# A Helix on an Acidic, Greasy Surface: Designing a Minibinder against an AIG2 Family Protein

The target was an AIG2 family protein from Methylomonas, and the binder was a helical minibinder of 83 residues.

Target sequence: MLDYLFVYGTLRKALDGSLHPYLNHAAEFIGNAGLPGKLYHIRDYPGAVLLAANSRPIVQGELYQLLRPRLLLQQLDDYEECGDHFPTPHEYQRRRVTVTLSDDTQAQAWAYIYQHSTLDLQEIHNGNYRRFLPKTHQNL

Starting binder sequence: MLTPEQRAKLEKYKAKMAEWLKDDKPKYLAITDEEEKFLLGMRKAIVARRYRKLRYDLNPEEMTEEERELLAEAERIYEELVQ

Here is the predicted structure of the unmutated complex.
Amino acid sequence: MLDYLFVYGTLRKALDGSLHPYLNHAAEFIGNAGLPGKLYHIRDYPGAVLLAANSRPIVQGELYQLLRPRLLLQQLDDYEECGDHFPTPHEYQRRRVTVTLSDDTQAQAWAYIYQHSTLDLQEIHNGNYRRFLPKTHQNL
Amino acid sequence: MLTPEQRAKLEKYKAKMAEWLKDDKPKYLAITDEEEKFLLGMRKAIVARRYRKLRYDLNPEEMTEEERELLAEAERIYEELVQ
């Protein structure tokens, strides 16, 4: 089972470097990475859409190795409303993606890819959700 | 006016958020098993996300006074939940 997860939005580290509580104790941070795609703001959360694999990896995010991939992905699919029991069309689909790490190596990972129209959405042109992240992940 | 579906969801999510604060939060704070604590924390995260997504679809200006009071109570509970 693929046990890497790429996160580009609200599951990223807080500005103080603290891990998101859903990943804390459930995953190990591997490194910062980029995904070939575009990033959009959707109310108070982001969504990435994919571009061709040879495109620049503009969407900025973080790569994690999941300690219990079956358990965490099941919970995240429920969180993202994209499991089999949720009505279609899903806002997100969990996809296998190729990301580029800071040393230019590539890895396959799971990512939650936005599936609705982006026509009326604001693009985050630098691909980086950082300015919307909290200072700390204090409580859940 | 809320649709019947919207009203049912709002009441359901309000109740689940309140239940987590009343019943699950004390258990969550006491749990030492990492997997059990993770699963209980994810229950909170999931209902909070469900409520937040519903809230973005609602327009308080089109709601009755009774419906706005229901939403205000849900919002107060949500803010306590995610604080």
């Amino acid at each position: 089972m693929l046990d890497y997860l790429f996160v580009y939005g609200t599951l990223r580290k807080a500005l103080d470097g603290s891990l998101h509580p859903y990943l804390n104790h459930a995953a190990e941070f591997i490194g910062n990475a980029g995904l070939p795609g575009k990033l959009y703001h959707i109310r108070d959360y982001p969504g990435a859409v994919l571009l061709a694999a040879n495109s620049r990896p503009i969407v900025q995010g973080e790569l994690y190795q999941l300690l219990r991939p079956r358990l965490l992905l099941q919970q995240l699919d429920d969180y993202e409303e994209c499991g089999d029991h949720f009505p279609t069309p899903h806002e997100y689909q969990r996809r296998r993606v190729t990301v580029t790490l800071s040393d230019d190596t590539q890895a396959q990972a799971w990512a939650y890819i936005y599936q609705h129209s982006t026509l009326d959405l604001q693009e985050i042109h630098n691909g980086n959700y950082r300015r919307f992240l909290p200072k700390t992940h204090q409580n859940l | 006016m809320l649709t019947p579906e919207q009203r049912a969801k709002l009441e359901k999510y309000k109740a689940k958020m309140a239940e987590w604060l009343k019943d699950d939060k004390p258990k969550y704070l006491a749990i030492t098993d990492e997997e059990e604590k993770f699963l209980l924390g994810m229950r909170k995260a999931i209902v909070a996300r469900r409520y937040r997504k519903l809230r973005y679809d609602l327009n308080p200006e089109e709601m009755t006074e009774e419906e706005r009071e229901l939403l205000a109570e849900a919002e107060r509970i949500y803010e306590e939940l995610v604080q």

Everything below, structures and outcomes alike, was computed by a model judging its own predicted interfaces; nothing was measured, and whether any of these designs binds in reality is unknown.

## The site and the helix that covers it

The target site combined two kinds of surface. One was hydrophobic, built from the target's Tyr22, Ala26, Leu71, Leu72, Leu76, Tyr79 and Leu140, with Gln75 among them. The other was rich in acid: Asp44, Asp78, Glu80, Glu81 and Glu91. Two basic residues, Arg43 and Arg68, lay toward the edges.

In the starting design, the binder's second helix made nearly all the contacts. Phe38, Leu39, Met42 and Ala45 faced the hydrophobic part. Arg49, Arg50, Arg52 and Lys53 faced the acids. Glu35 paired with the target's Arg68, and Tyr56 lay against Arg43 and Asp44.

Each design below changed one or two residues of the best design so far and was compared with it. A change was carried forward only if the prediction improved.

## The tail, the Tyr22–Tyr79 contact and the acidic end

The first design carried the substitution Gln83→Ala, and predicted binding was essentially unchanged. Residue 83 is the binder's last, in a loop at the edge of the interface. Glutamine only grazed the target's Asn139, and so did alanine. With so little contact to lose, a neutral result was unsurprising. The starting design remained the reference.

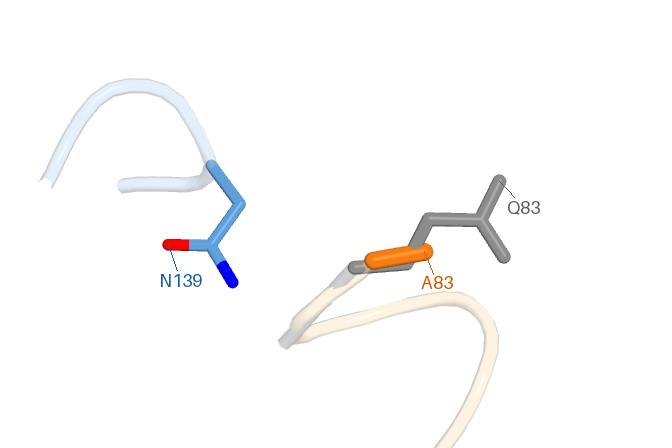
Close-up of Gln83→Ala, with the old side chain in gray, the new one in orange and the target's Asn139 in blue. Dashes in these pictures mark polar contacts in a single prediction; the discussion ignores those that don't recur across predictions.

Next came Ala45→Ser, for which predicted binding was much weaker. Ala45 sat mid-helix, its small side chain resting against the target's Tyr22 and Tyr79. For the serine variant the model could not place the binder with confidence, so no new contacts can be read. Serine is close to alanine in size but polar, and a likely reason is that its hydroxyl suited this aromatic contact poorly. Ala45 was kept.

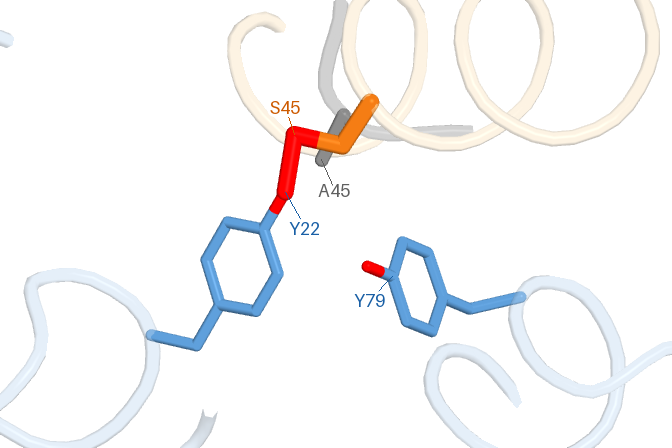
Close-up of Ala45→Ser, with the target's Tyr22 and Tyr79.

A double substitution followed, Arg50→Leu/Tyr56→Phe, and it came out far behind in the prediction. Arg50 had formed salt bridges with the target's Asp78 and Glu81, a hydrogen bond to the backbone of Asp78, and packing against Glu81 and Phe86. Tyr56 had packed on Arg43 and Asp44 and hydrogen-bonded to Asp44. The variant's binding pose was too uncertain to interpret. Leucine cannot carry arginine's charge, and phenylalanine lacks tyrosine's hydroxyl, so either loss may have mattered; the pair does not separate them. Both original residues stayed.

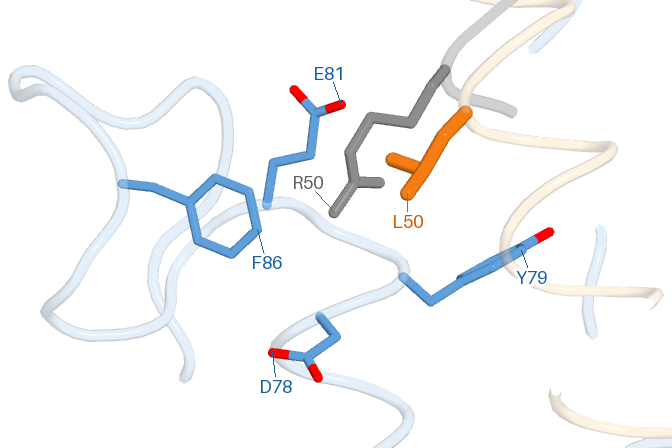
Close-up of Arg50→Leu, with the target's Asp78, Tyr79, Glu81 and Phe86.

## The hydrophobic face of helix 2

Phe38→Tyr was predicted to weaken binding by a large margin. Phe38 was the broadest hydrophobic contact of the starting helix, touching the target's Tyr22, Ala26, Leu71, Leu72 and Gln75. Tyrosine keeps the ring and adds a hydroxyl, and the prediction no longer settled on a trustworthy pose. The added polarity, in largely hydrophobic surroundings, is the probable cause. Phe38 was retained.

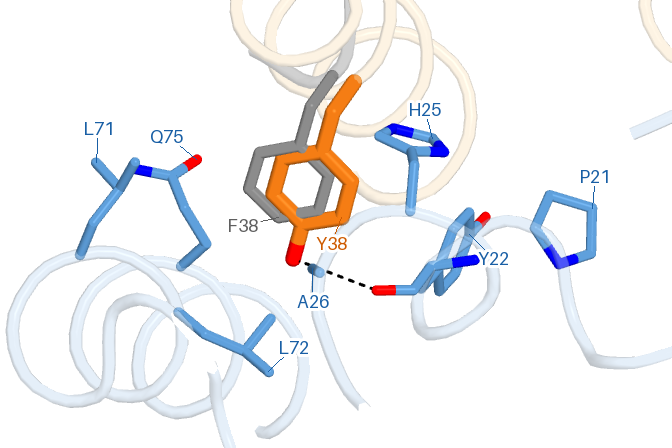
Close-up of Phe38→Tyr, with the target's Pro21, Tyr22, His25, Ala26, Leu71, Leu72 and Gln75.

Attention then returned to the far end of the helix with Tyr56→Lys. Predicted binding was greatly reduced. The tyrosine had lain on the target's Arg43 and Asp44, with a hydrogen bond to Asp44. Lysine might have been expected to pair with that aspartate, yet no dependable complex was predicted. Lysine gives up the aromatic ring and brings a positive charge close to Arg43, which may be why. Tyr56 remained in place.

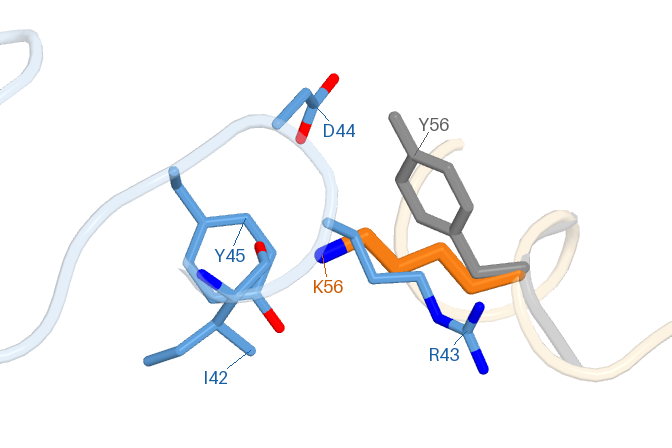
Close-up of Tyr56→Lys, the variant laid onto the earlier design's pose, with the target's Ile42, Arg43, Asp44 and Tyr45.

The next design combined Phe38→Tyr/Leu39→Glu, and it too was predicted to diminish binding severely. Leu39, beside Phe38 on the helix, had packed on the target's Leu71 and Gln75. Glutamate would set a charge against that leucine, an unfavorable exchange in general, and again the model offered no pose worth reading in detail. But Phe38→Tyr had already done badly alone, so this pair says little about what Glu39 did. Neither change was adopted.

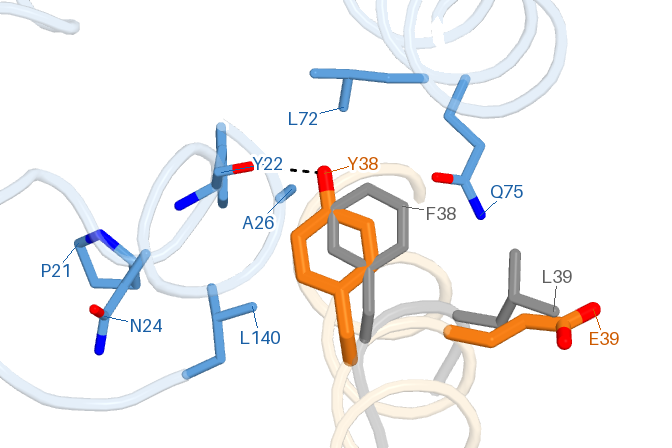
Close-up of Phe38→Tyr/Leu39→Glu, with the target's Pro21, Tyr22, Asn24, Ala26, Leu72, Gln75 and Leu140.

One turn along the helix from Phe38, the substitution was Met42→Phe. This design came out ahead in the prediction. Methionine had touched the target's Tyr22 and Gln75; phenylalanine kept both and added Leu76 and Tyr79. Elsewhere, Lys44 lost its packing on Leu140. A larger, aromatic and still nonpolar side chain plausibly filled this hydrophobic area better. Phe42 was carried forward, and this became the best design so far.

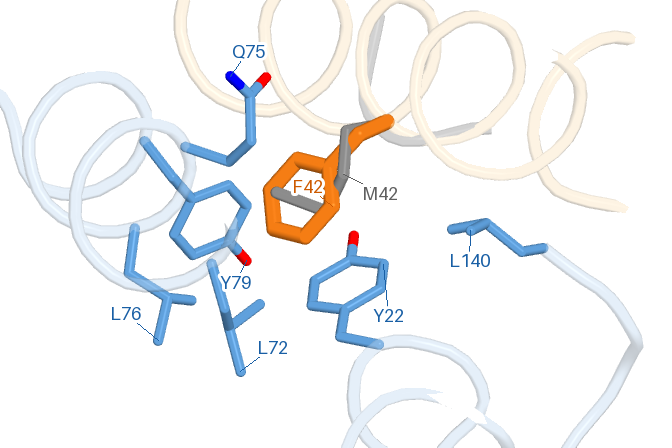
Close-up of Met42→Phe, with the target's Tyr22, Leu72, Gln75, Leu76, Tyr79 and Leu140.

Built on that design, Phe38→Asn/Gly41→Ile gave much weaker predicted binding. Phe38 now packed on the target's Tyr22, Ala26, Leu72 and Leu140; asparagine merely brushed Pro21 and Ala26. At position 41, glycine had only skimmed Leu140, while isoleucine packed on both Tyr22 and Leu140. Glu34 gained a contact with His25 and Phe42 one with Leu72, but Leu39 lost its packing on Leu71 and Gln75. Swapping a large hydrophobic residue for a small polar one is a likely contributor, though the pair leaves the role of Ile41 open. Phe38 and Gly41 were kept.

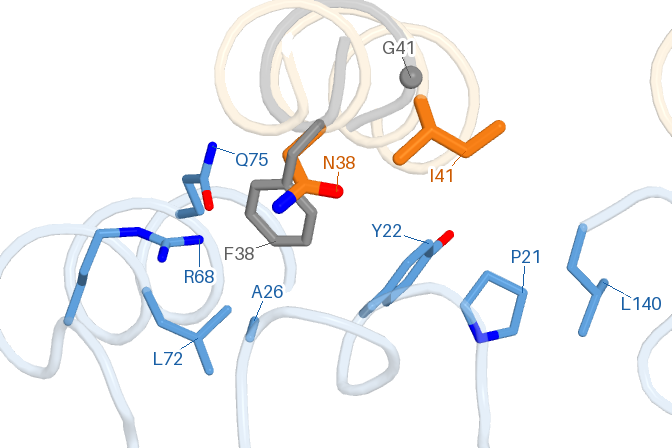
Close-up of Phe38→Asn/Gly41→Ile, with the target's Pro21, Tyr22, Ala26, Arg68, Leu72, Gln75 and Leu140.

## The Leu140 edge and the Tyr79–Glu80 corner

Tyr28→His moved the focus to the first helix, and predicted binding was sharply reduced. Tyr28's side chain had made a hydrogen bond to the backbone of the target's Leu140, the binder's main contact from outside helix 2. With histidine, the predicted arrangement was not reliable enough to show what replaced it. Loss of that hydrogen bond is a reasonable suspicion, no more. Tyr28 stayed.

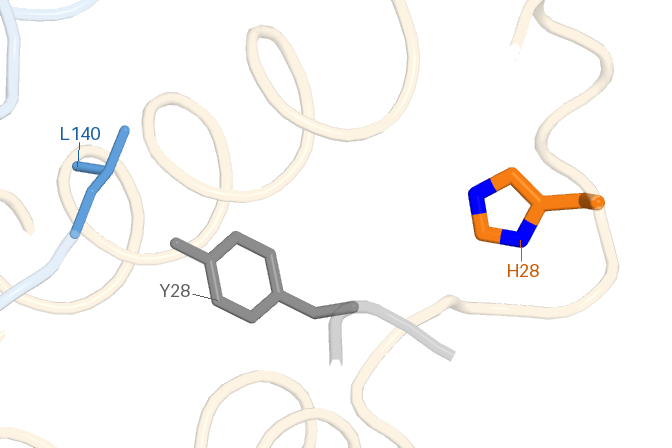
Close-up of Tyr28→His, the variant laid onto the earlier design's pose, with the target's Leu140.

Arg49→Ile came out far behind in the prediction. Arg49 had packed on the target's Tyr79, hydrogen-bonded to its backbone and formed a salt bridge with Glu80. In the variant the whole binder took up a different pose, with Ile49 only just reaching Leu140. Isoleucine has no charge to offer Glu80, which probably helped cost the design its original placement. Arg49 was retained.

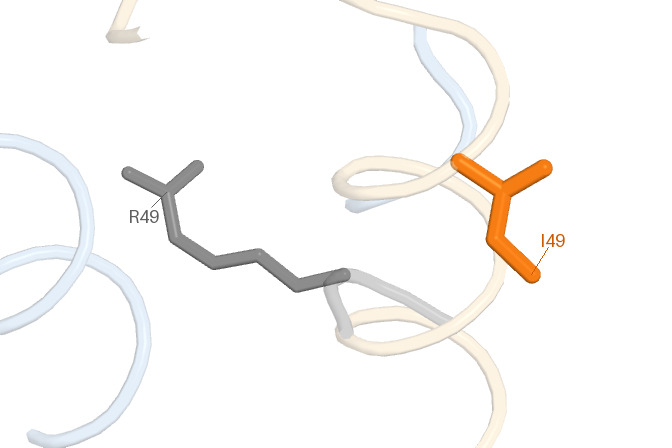
Close-up of Arg49→Ile, the old binder laid onto the new pose, with no target residue close enough to be drawn.

With Gly41→Thr, position 41 was changed on its own, and predicted binding was much weaker. Glycine had barely met the target's Leu140; threonine packed on Tyr22 and Leu140. Phe42 meanwhile exchanged its contact with Tyr79 for one with Leu72. The variant therefore gained contacts and still fared badly. One inference is that there was little room here for any side chain, though the contact list alone does not prove it. Gly41 was kept.

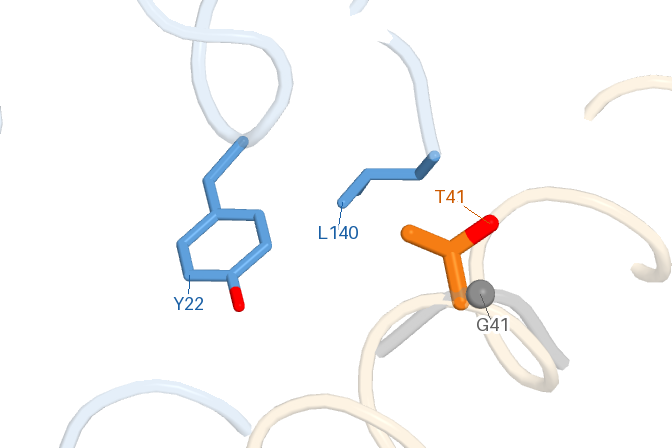
Close-up of Gly41→Thr, with the target's Tyr22 and Leu140.

Glu35→Arg/Arg49→Trp was the next pair, and it was predicted to weaken binding heavily. Glu35 had formed a salt bridge with the target's Arg68 and packed on Leu71; arginine would place like charges together. Tryptophan would remove Arg49's pairing with Glu80. Both ideas fit simple electrostatics, but no firm pose emerged, and the two effects cannot be told apart. The original residues remained.

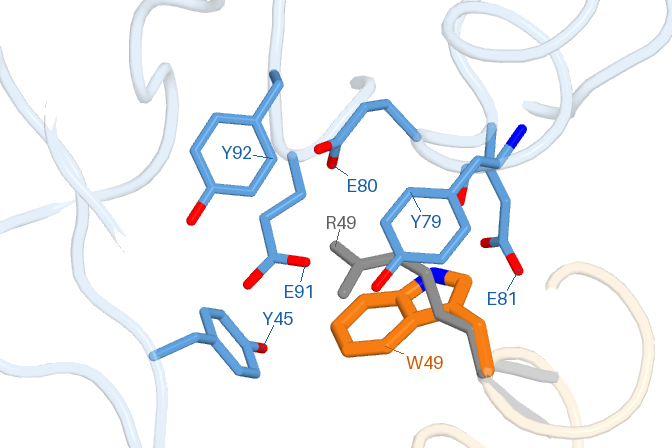
Close-up of Arg49→Trp, the variant laid onto the earlier design's pose, with the target's Tyr45, Tyr79, Glu80, Glu81, Glu91 and Tyr92.

Position 42 was revisited with Phe42→Tyr, and predicted binding was weaker, though not by the large margin seen in many other designs. Tyrosine still packed on the target's Tyr22, Gln75 and Leu76, gained Leu72 and lost Tyr79. The contacts were similar in number, so the hydroxyl, a polar group added to a mainly hydrophobic area, is the likelier culprit. Phe42 was kept.

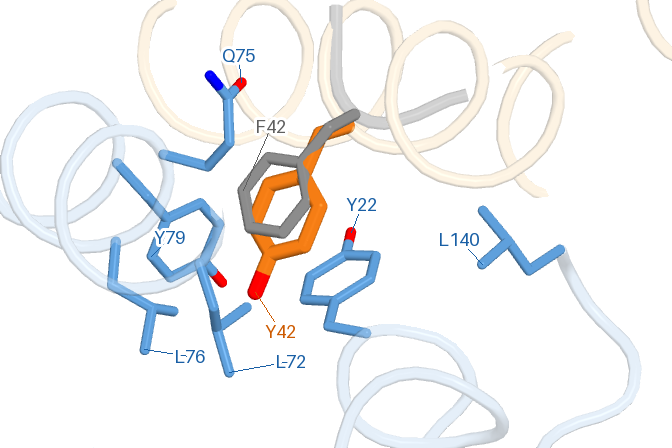
Close-up of Phe42→Tyr, with the target's Tyr22, Leu72, Gln75, Leu76, Tyr79 and Leu140.

Arg49→Phe then tested an aromatic residue alone at position 49. Predicted binding was far weaker. Phenylalanine could in principle have packed on the target's Tyr79, as arginine did, but it could not pair with Glu80, and the model found no pose it could support. The missing positive charge is again the simplest explanation. Arg49 stayed.

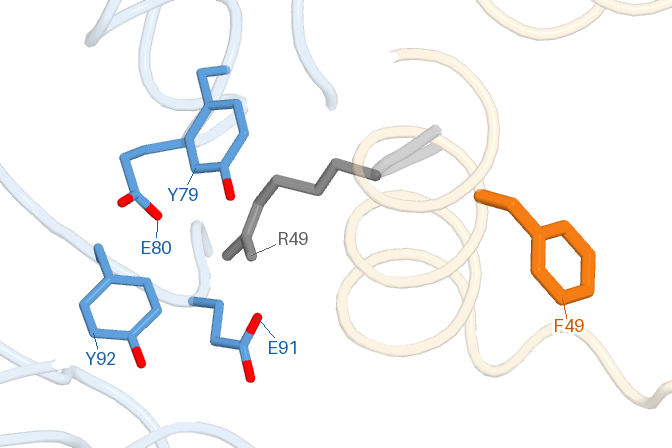
Close-up of Arg49→Phe, the variant laid onto the earlier design's pose, with the target's Tyr79, Glu80, Glu91 and Tyr92.

## The His25–Arg68 edge and its hydrophobic neighbors

Glu35→Asp/Glu69→Ala was predicted to strengthen binding. Aspartate, shorter than glutamate but equally negative, kept the salt bridge with the target's Arg68 and gained a hydrogen bond to His25, while its packing on Leu71 fell away. Residue 69, in the third helix, had no lasting contact with the target before or after. Arg52 lost its salt bridge with Asp44. The new hydrogen bond may have helped, but the two substitutions were never separated, so neither can claim the gain. Both were carried forward in the new best design so far.

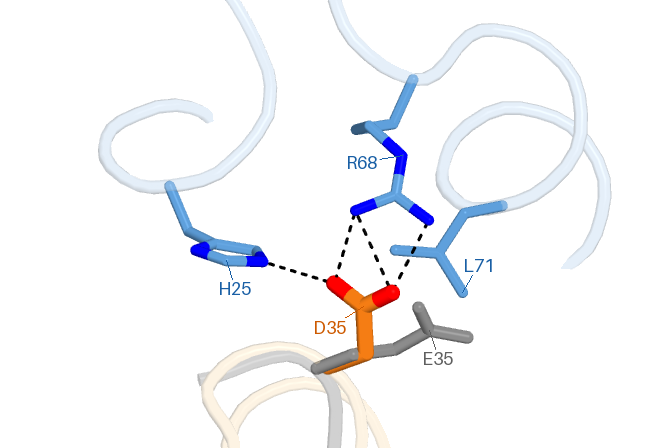
Close-up of Glu35→Asp, with the target's His25, Arg68 and Leu71.

Leu39→Phe, taken alone, was predicted to diminish binding greatly. Here the contacts explain little: phenylalanine packed on the same two target residues as leucine, Leu71 and Gln75. Next door, Phe38 gained Ala26 and lost Leu71. The larger ring may have disturbed its surroundings, but that is a guess from size alone. Leu39 was kept.

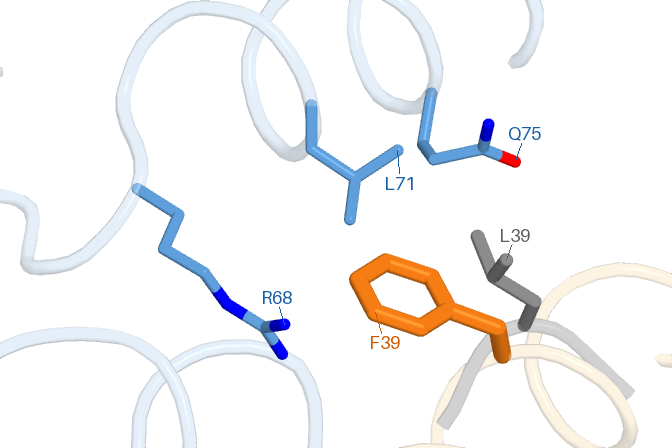
Close-up of Leu39→Phe, with the target's Arg68, Leu71 and Gln75.

Two lysines changed together in Lys37→Phe/Lys44→Glu, and predicted binding was much reduced. Lys37 had no steady contact with the target, and Lys44 only grazed Asn139 and Leu140. The variant's pose was too doubtful to read, and such sparse starting contacts do not account for so large a drop. Both lysines stayed.

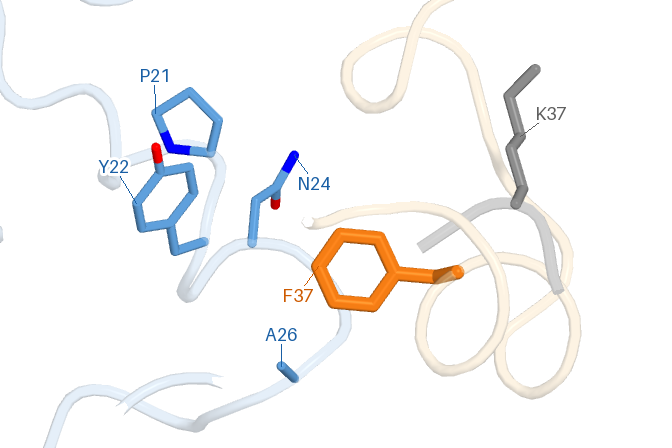
Close-up of Lys37→Phe, with the target's Pro21, Tyr22, Asn24 and Ala26.

The last design returned to position 38 with Phe38→Ile, and predicted binding was improved. Phenylalanine had by then touched the target's Tyr22, His25, Leu71, Leu72 and Leu140; isoleucine packed on only Ala26 and Leu71. Other residues gained: Phe42 reached Leu72, Arg50 added a hydrogen bond to the backbone of Tyr79, and Arg52 regained its salt bridge with Asp44. Lys53 lost its packing on Glu81. Perhaps the smaller, still nonpolar side chain let its neighbors settle better. Ile38 was carried forward.

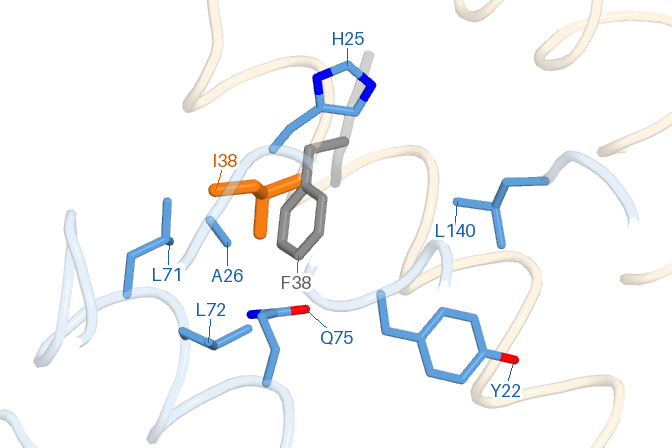
Close-up of Phe38→Ile, with the target's Tyr22, His25, Ala26, Leu71, Leu72, Gln75 and Leu140.

That made this design the overall best, with predicted binding far stronger than the starting design's. It differed by four substitutions: Glu35→Asp, Phe38→Ile, Met42→Phe and Glu69→Ala.

Final binder sequence: MLTPEQRAKLEKYKAKMAEWLKDDKPKYLAITDEDEKILLGFRKAIVARRYRKLRYDLNPEEMTEEERALLAEAERIYEELVQ

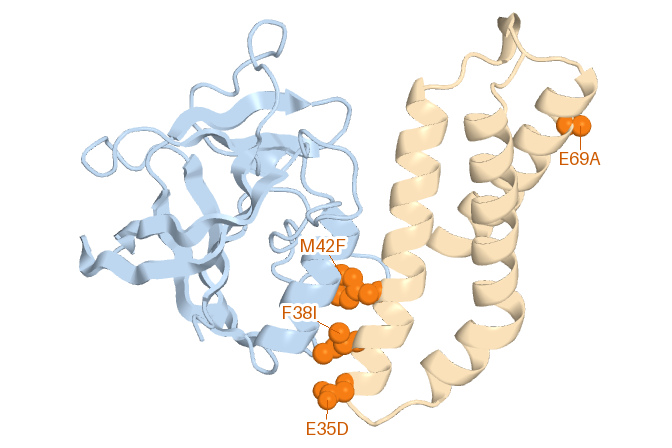
The whole final complex, with the target in pale blue, the binder in pale orange and the side chains that differ from the start as orange spheres.

## What this target wants from a binder

The predictions favor a helix with one nonpolar stripe and one basic stripe. On the nonpolar side, position 42 favored phenylalanine over both methionine and tyrosine: large, aromatic and free of a hydroxyl. Position 38 favored isoleucine over phenylalanine, while tyrosine did badly there, and so did asparagine in a pair. Leucine was the best residue tried at 39, where even phenylalanine lost ground. Positions 41 and 45 favored staying small, as glycine and alanine.

On the basic side, Arg49 looked hard to replace. Isoleucine and phenylalanine each failed in the prediction by a wide margin, as did tryptophan in a pair, which fits a need for positive charge beside the target's Tyr79 and Glu80. Arg50, Arg52 and Lys53 answered the neighboring acids in the final model. Of these only Arg50 was varied, and only alongside Tyr56, so its importance is likely but not isolated.

At the edges, a negative residue at position 35 suits the target's Arg68. Aspartate appeared in an improved design, though alongside Glu69→Ala. Tyr56, near Arg43 and Asp44, and Tyr28, near Leu140, are best left as tyrosine on present evidence.

What to avoid follows from this: polar groups set into the hydrophobic stripe, bulk at position 41, and loss of positive charge opposite the acids. A further caution is that contact counts mislead. Gly41→Thr gained contacts and fell far behind, while Phe38→Ile gave up direct contacts and came out ahead. These remain lessons about predictions, to be tested by experiment.